Nanobody substitutions against a Bacillus YugN-like family protein

Target, a YugN-like family protein from an unclassified Bacillus: MKFESYGFNQLTAELNRLDDVMNSHGLVRAEQWDYERVNYDRKFELQEGVFYLRVQGYSVEGDVGSHKAVIKLLVPLLGKHYYPHGLEYGEGEHFPASLIKQCEKTLAAVKAELDEFNGL

Starting nanobody, numbered sequentially along the chain: EVQLQASGGGLVQAGGSLRLSCAASGRLAEGYYIAWFRQAPGKEREFVTAINLLTGRTSYTDSVKGRFTISRDNAKNTVYLEMNSLKPEDTAVYYCATEDPWVWRPPDSEEGYVYWGQGTQVTVSS

Modelled complex:
């Protein structure tokens, strides 16, 4: 599932601030770090299964690992963990309505905090 | 969903040139790599080159550096592979592939690519 209406796909942030804001909302930067890309996941363990809210980004200035790197964010994703494929967000995937609402609240809060840092 | 179509293969003499195209239908996500892989008869499929669709960053396997150039045309939703100074060892079926946003691997890792085009045959005669 994609969260296209939350203004993430044009949002930039300095990596230091991005890490702080994301971490305060349970979005943990993944070990799949490289010098170009970042990946933040929040895990949800529900009766219906294991789900991840994922926010991805790439560096437009500086390398990942520099406190001065500027990251451009991509559209946030919600996926369900399936063994052995890992995560799937494909067409027809069903997500609990309470989970969707929680993700929407999380993304709105992240957006608002990042906008404040960017002077918006 | 993403559908990829590789084209532009053919028969060429050693030292010749070819241009492959990878046309995408559907919505490509920003920040993704499109890569070319190749498989010679009796060999494992191997990485050739990749380009990041947003940043334009490229990666090449050592054996093609200086001879092959990957480029993109975002307006046409197409990636090109310009192959120059072709050698008989370049003979293979060439595949284009793109990443899934949930499988984020190094650009030269086959495991990161889940959407694959049909192959196009490149044959380099000596």
């Amino acid at each position: 599932m994609k969260f296209e209406s939350y203004g993430f796909n044009q949002l930039t942030a300095e990596l230091n601030r991005l890490d702080d804001v994301m971490n305060s909302h349970g979005l943990v930067r993944a070990e799949q770090w490289d010098y170009e890309r970042v990946n933040y996941d929040r895990k949800f363990e529900l009766q219906e299964g294991v789900f991840y809210l994922r926010v991805q980004g790439y560096s437009v200035e500086g390398d990942v690992g520099s406190h001065k790197a500027v990251i451009k964010l991509l559209v946030p994703l919600l996926g369900k963990h399936y063994y052995p494929h890992g995560l799937e967000y494909g067409e027809g995937e069903h997500f609990p309505a309470s989970l969707i609402k929680q993700c929407e609240k999380t993304l709105a809060a992240v957006k608002a905090e990042l906008d404040e840092f960017n002077g918006l | 969903e993403v559908q990829l179509q590789a084209s532009g293969g053919g028969l060429v003499q050693a030292g010749g040139s070819l241009r492959l195209s990878c046309a995408a239908s559907g919505r490509l996500a920003e920040g993704y790599y499109i890569a070319w892989f190749r498989q010679a008869p009796g060999k494992e499929r191997e990485f050739v080159t990749a380009i990041n669709l947003l940043t334009g960053r490229t990666s090449y396997t050592d054996s093609v550096k200086g001879r092959f150039t990957i480029s993109r045309d975002n307006a046409k939703n197409t990636v090109y592979l310009e192959m120059n100074s072709l050698k008989p060892e370049d003979t293979a079926v060439y595949y284009c592939a793109t990443e899934d946003p949930w499988v984020w691997r190094p650009p030269d890792s086959e495991e990161g690519y889940v959407y694959w085009g049909q192959g196009t045959q490149v044959t380099v005669s000596s």

All structures and binding outcomes here are computed predictions, with no measured affinities behind them.

1. E30->L in CDR1 is predicted to be neutral. The glutamate only grazes target K72 and L74, and leucine finds no lasting partner, so there seems little to lose in this pose. The starting nanobody remains the best design so far.

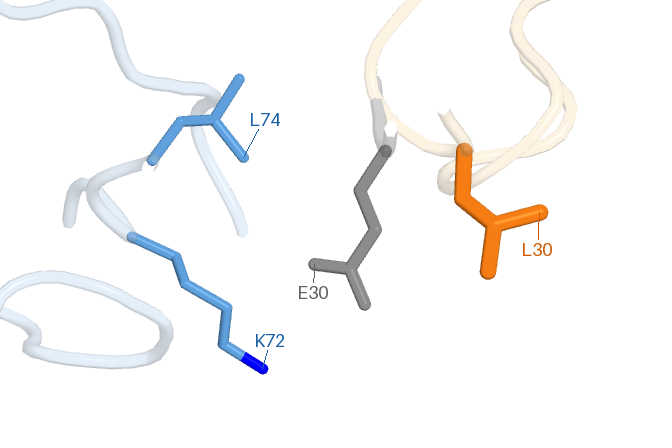
E30->L near target K72 and L74, with the old side chain gray, the new one orange and target residues blue. These views use one predicted model apiece and draw its polar contacts as dashes; the discussion ignores those that don't recur across predictions.

2. V103->E in CDR3 is expected to leave affinity about the same, and is not kept. The valine has no consistent contact with the target. The mutant cannot be placed reliably, so what the glutamate does is unknown.

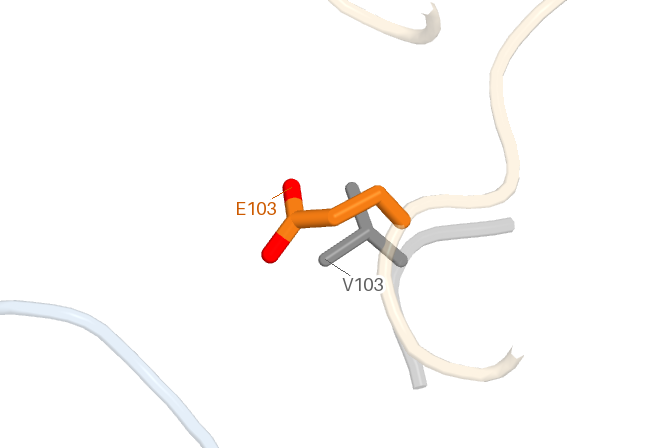
V103->E, with no target residue near enough to draw.

3. For R57->H in CDR2, the prediction is neutral. Arginine lies against target E36 and forms a salt bridge with it; histidine keeps only the packing, and binder W104 loses contact with target Q56. The salt bridge appears dispensable, but the substitution is not adopted.

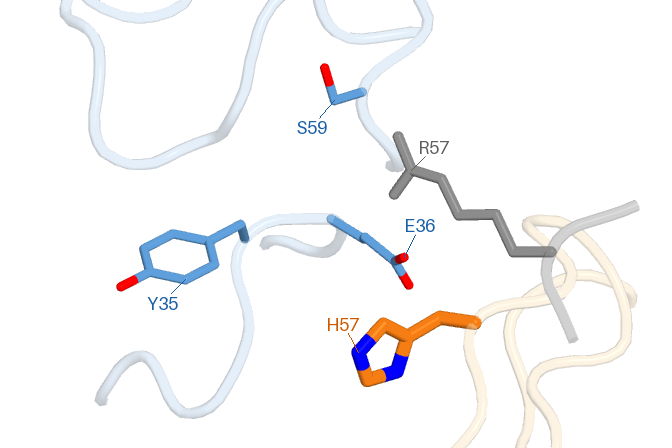
R57->H beside target Y35, E36 and S59.

4. Y33->V/R57->E is expected to reduce affinity. In the starting design, binder Y33 in CDR1 hydrogen-bonds to target E36 and rests against target R37. Valine cannot make that bond, and glutamate at 57 would bring a like charge toward E36. Either could be responsible, and the mutant's pose is uncertain.

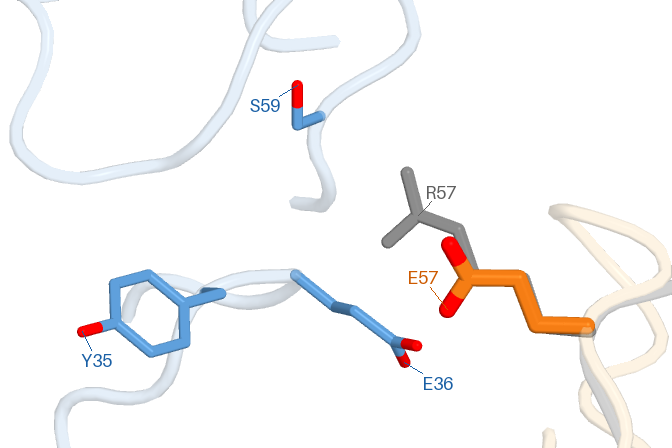
R57->E near target Y35, E36 and S59, with the mutant overlaid on the earlier pose.

5. D100->W in CDR3 leaves predicted affinity essentially unchanged. The aspartate just brushes target Y89, whereas tryptophan packs against target E88. Added bulk against this charged residue brings no evident benefit, and the starting design stands.

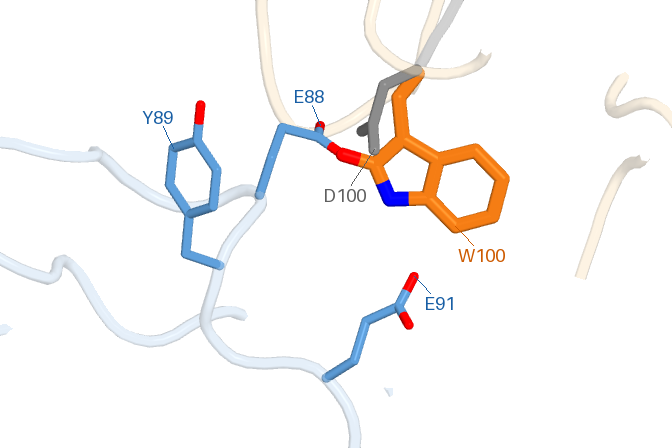
D100->W among target E88, Y89 and E91.

6. R27->D in CDR1 is predicted to be beneficial. Arginine forms a salt bridge with target E4, and aspartate pairs instead with target K2. The target's N-terminal stretch offers both charges, and the short acid may fit the lysine better than the long base fits the glutamate. This mutant becomes the best design so far.

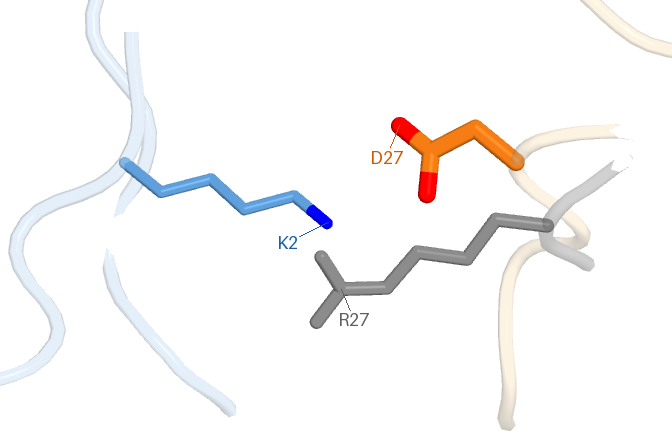
R27->D and target K2, with the old binder overlaid on the new pose.

7. W102->R in CDR3 is predicted to be deleterious. The tryptophan nestles among target Y52, R54, L77, L78, G79, L87 and Y89, and makes a backbone hydrogen bond to R54. The mutant has no dependable pose, but a flexible cation plausibly replaces the broad ring poorly in a largely nonpolar site that already holds an arginine.

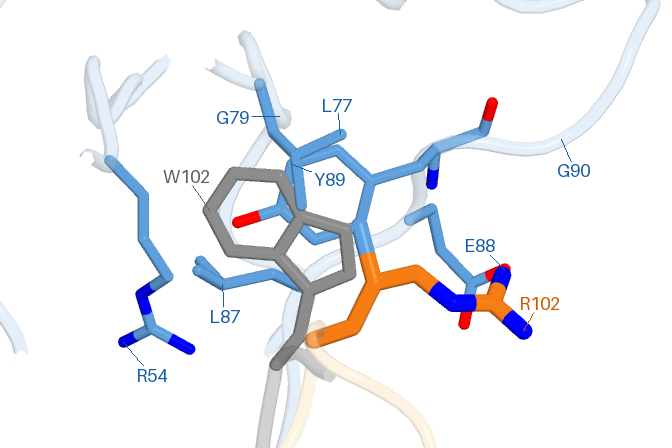
W102->R with target R54, L77, G79, L87 and Y89.

8. G31->L/Y33->R in CDR1 is expected to reduce affinity. Binder G31 sits at the edge of contact with target R37, while Y33 engages both E36 and R37. Leucine may crowd this spot, and the new arginine may repel R37. With both substitutions present and the binding mode unresolved, neither can be singled out.

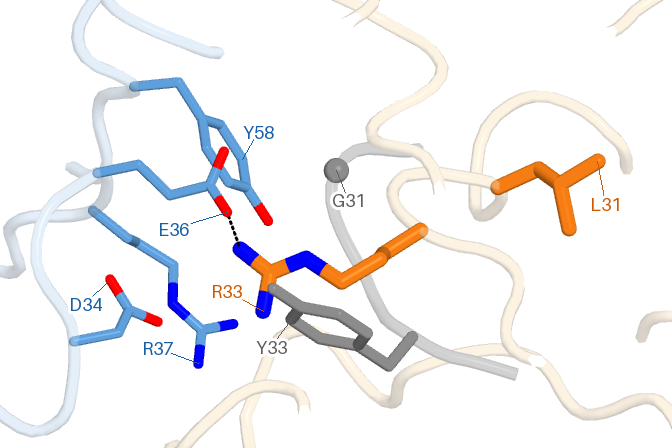
G31->L/Y33->R near target D34, E36, R37 and Y58.

9. With W102->I, a large reduction in affinity is expected, and the model settles on no clear pose. Isoleucine is hydrophobic but probably too small to span the surface that tryptophan covers, from target R54 to L87 and Y89. Together with mutant 7, this suggests that the site needs the size and flat shape of the ring.

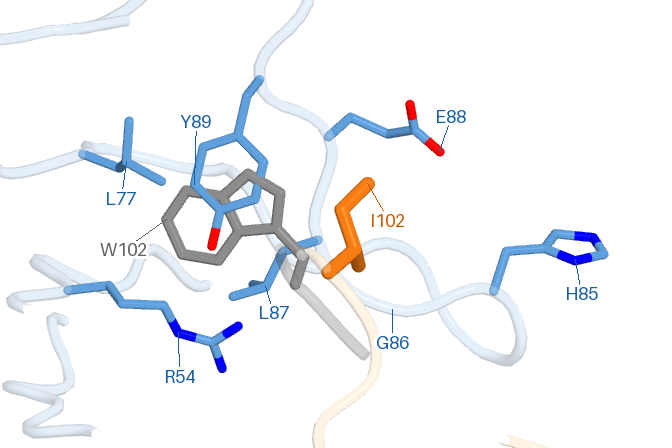
W102->I with target R54, L77, L87 and Y89.

10. R57->Y is predicted to be neutral. In the best design so far, the arginine simply packs against target E36; tyrosine does likewise, and binder N52 joins that contact. As with histidine, packing seems sufficient without a full positive charge. R57 is retained.

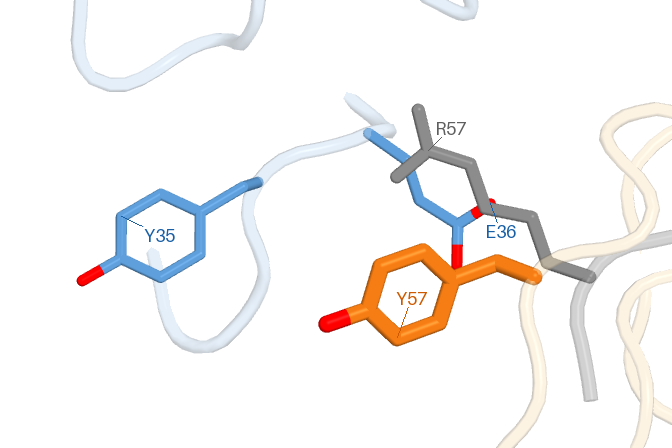
R57->Y beside target Y35 and E36.

11. D100->S/P106->G in CDR3 is expected to enhance affinity. Neither aspartate nor serine at 100 holds a contact. Proline at 106 rests on target W33, while glycine only skims W33, D34 and R37. Binder R105 now packs against W33, and binder G31 gains a backbone hydrogen bond to R37, although binder W104 loses target V38. A more flexible loop may allow this resettling, but the credit cannot be divided. Both substitutions enter the best design so far.

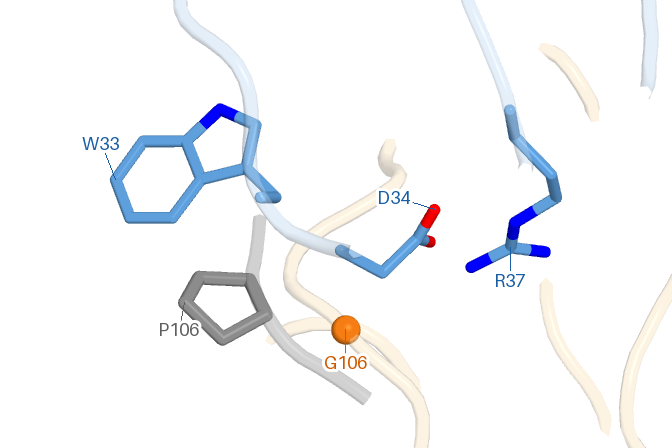
P106->G next to target W33, D34 and R37.

12. R105->Y in CDR3 is predicted to be deleterious. Both side chains pack against target W33. The tyrosine residue adds a backbone hydrogen bond to target R37, while binder G31 loses its own. Arginine may suit W33 better because its positive charge can interact with the indole ring.

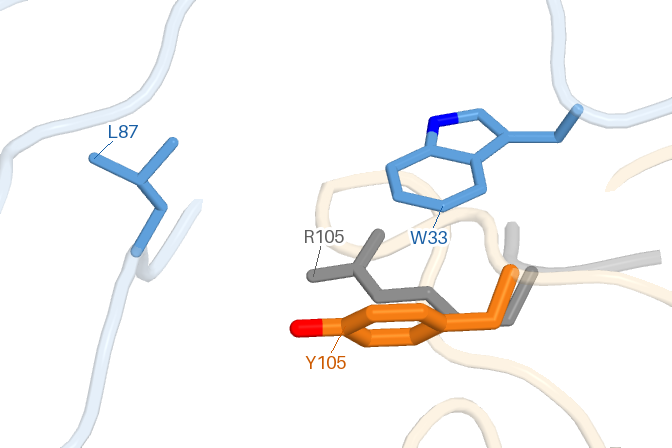
R105->Y with target W33 and L87.

13. Affinity is also expected to fall with R105->L. Leucine still lies against target W33, so the contacts alone do not explain the loss. Since aromatic and aliphatic replacements both fare worse, arginine's charge or reach probably matters.

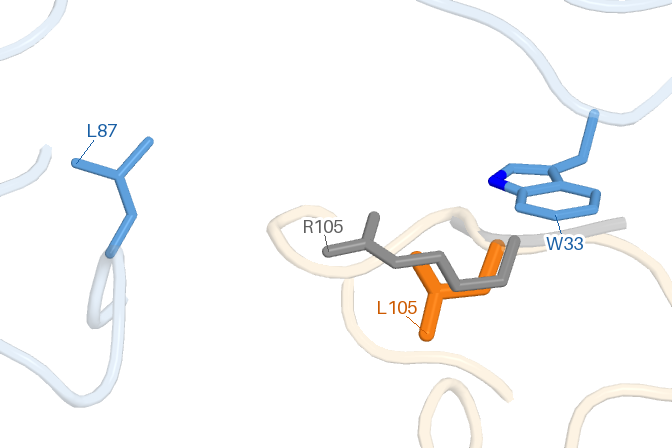
R105->L with target W33 and L87.

14. P101->N/R105->Y in CDR3 is predicted to be strongly deleterious. Binder P101 packs against target L77 and makes backbone hydrogen bonds to R54 and Q56; the mutant cannot be positioned with confidence. The loss exceeds that of R105->Y alone, suggesting that proline contributes, perhaps by holding the backbone in shape for those bonds.

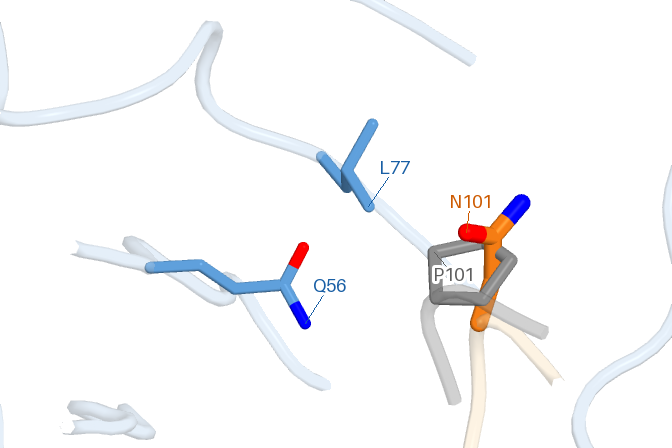
P101->N near target Q56 and L77, with the mutant overlaid on the earlier pose.

15. Y32->I/E99->R is expected to reduce affinity sharply, and yields no trustworthy pose. Binder Y32 in CDR1 makes only glancing contact with target R37 and Q56, but E99 in CDR3 forms a salt bridge with R37. Reversing that charge is the likelier cause, though neither substitution is tested alone.

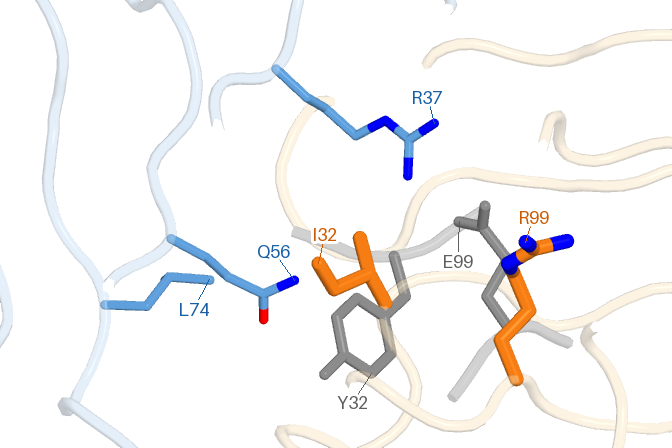
Y32->I/E99->R near target R37, Q56 and L74.

16. No appreciable change in affinity is predicted for V103->L. Valine now lies at the fringe of target R54, L87 and E88, and leucine makes no sustained contact. As in mutant 2, this side chain appears to contribute little, and mutant 11 remains the best design so far.

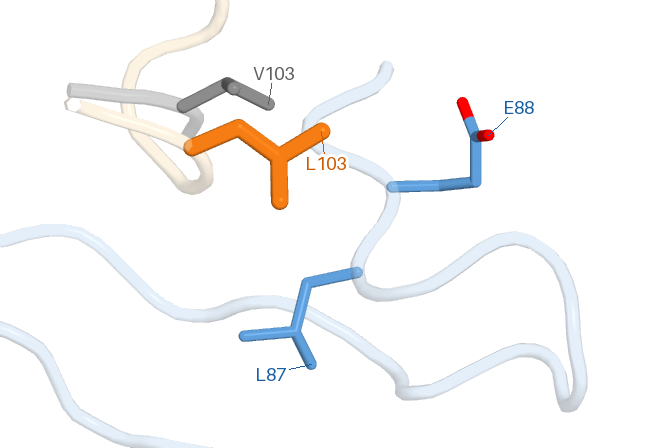
V103->L near target L87 and E88.

17. Y32->G is expected to enhance affinity greatly. Tyrosine only brushes target R37 and Q56, and glycine stays in marginal contact with R37. The new interaction is nearby, where binder E30 hydrogen-bonds to the backbone of target V75. Removing a bulky ring that does little may let CDR1 settle more favorably. The substitution is kept.

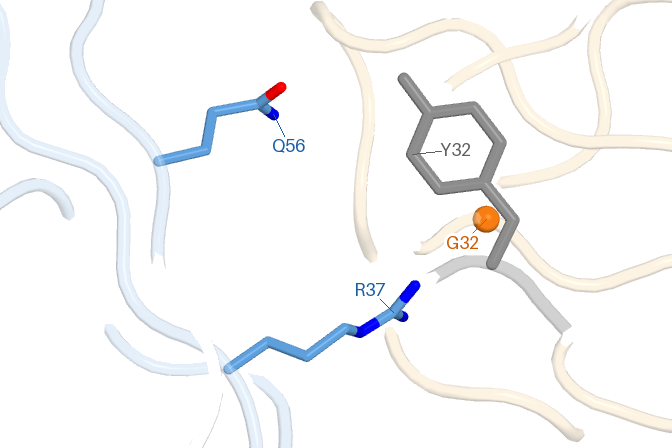
Y32->G beside target R37 and Q56.

Mutant 17 is the best design overall, carrying R27->D/Y32->G/D100->S/P106->G. Its interface is modelled with confidence, and its predicted affinity is far better than that of the starting nanobody.

Final nanobody: EVQLQASGGGLVQAGGSLRLSCAASGDLAEGGYIAWFRQAPGKEREFVTAINLLTGRTSYTDSVKGRFTISRDNAKNTVYLEMNSLKPEDTAVYYCATESPWVWRGPDSEEGYVYWGQGTQVTVSS

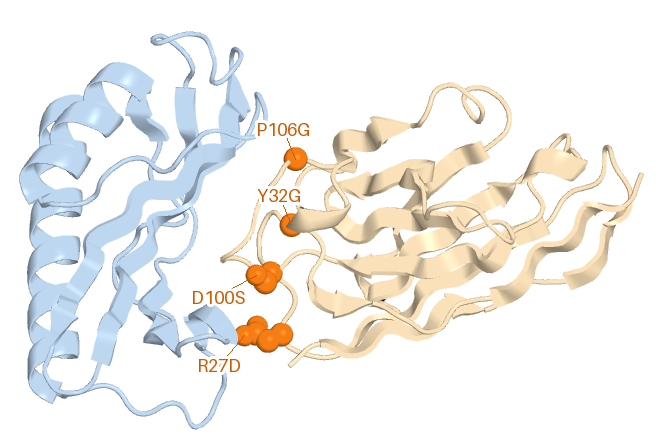
The final complex, with the target pale blue, the binder pale orange and side chains that differ from the start as orange spheres.

The predictions favor a CDR3 anchored on the target's strands. Binder W102 supplies a large aromatic ring for the surface around target R54, L77, L87 and Y89, and P101 presents its backbone to R54 and Q56. Binder W104 covers target R37, N39 and Q56, and arginine is preferred at 105 against target W33. Target R37 is met by an acid at 99, a backbone hydrogen bond from G31 and the ring of Y33, which also bonds to target E36. The support for keeping Y33, E99, G31 and P101 comes from their contacts and from double mutants only.

Around this core, the predictions favor aspartate at binder 27 for target K2, glycine at 32, and serine at 100 together with glycine at 106. Binder E30, replaceable at the outset, ends up contacting target L74 and V75, while L54 and T55 rest on target Y58 but are untested. Position 57 accepts arginine, histidine or tyrosine against target E36, and 103 tolerates both replacements tried. The changes to avoid are arginine or isoleucine at 102, tyrosine or leucine at 105 and, more tentatively, like charges facing target E36 or R37.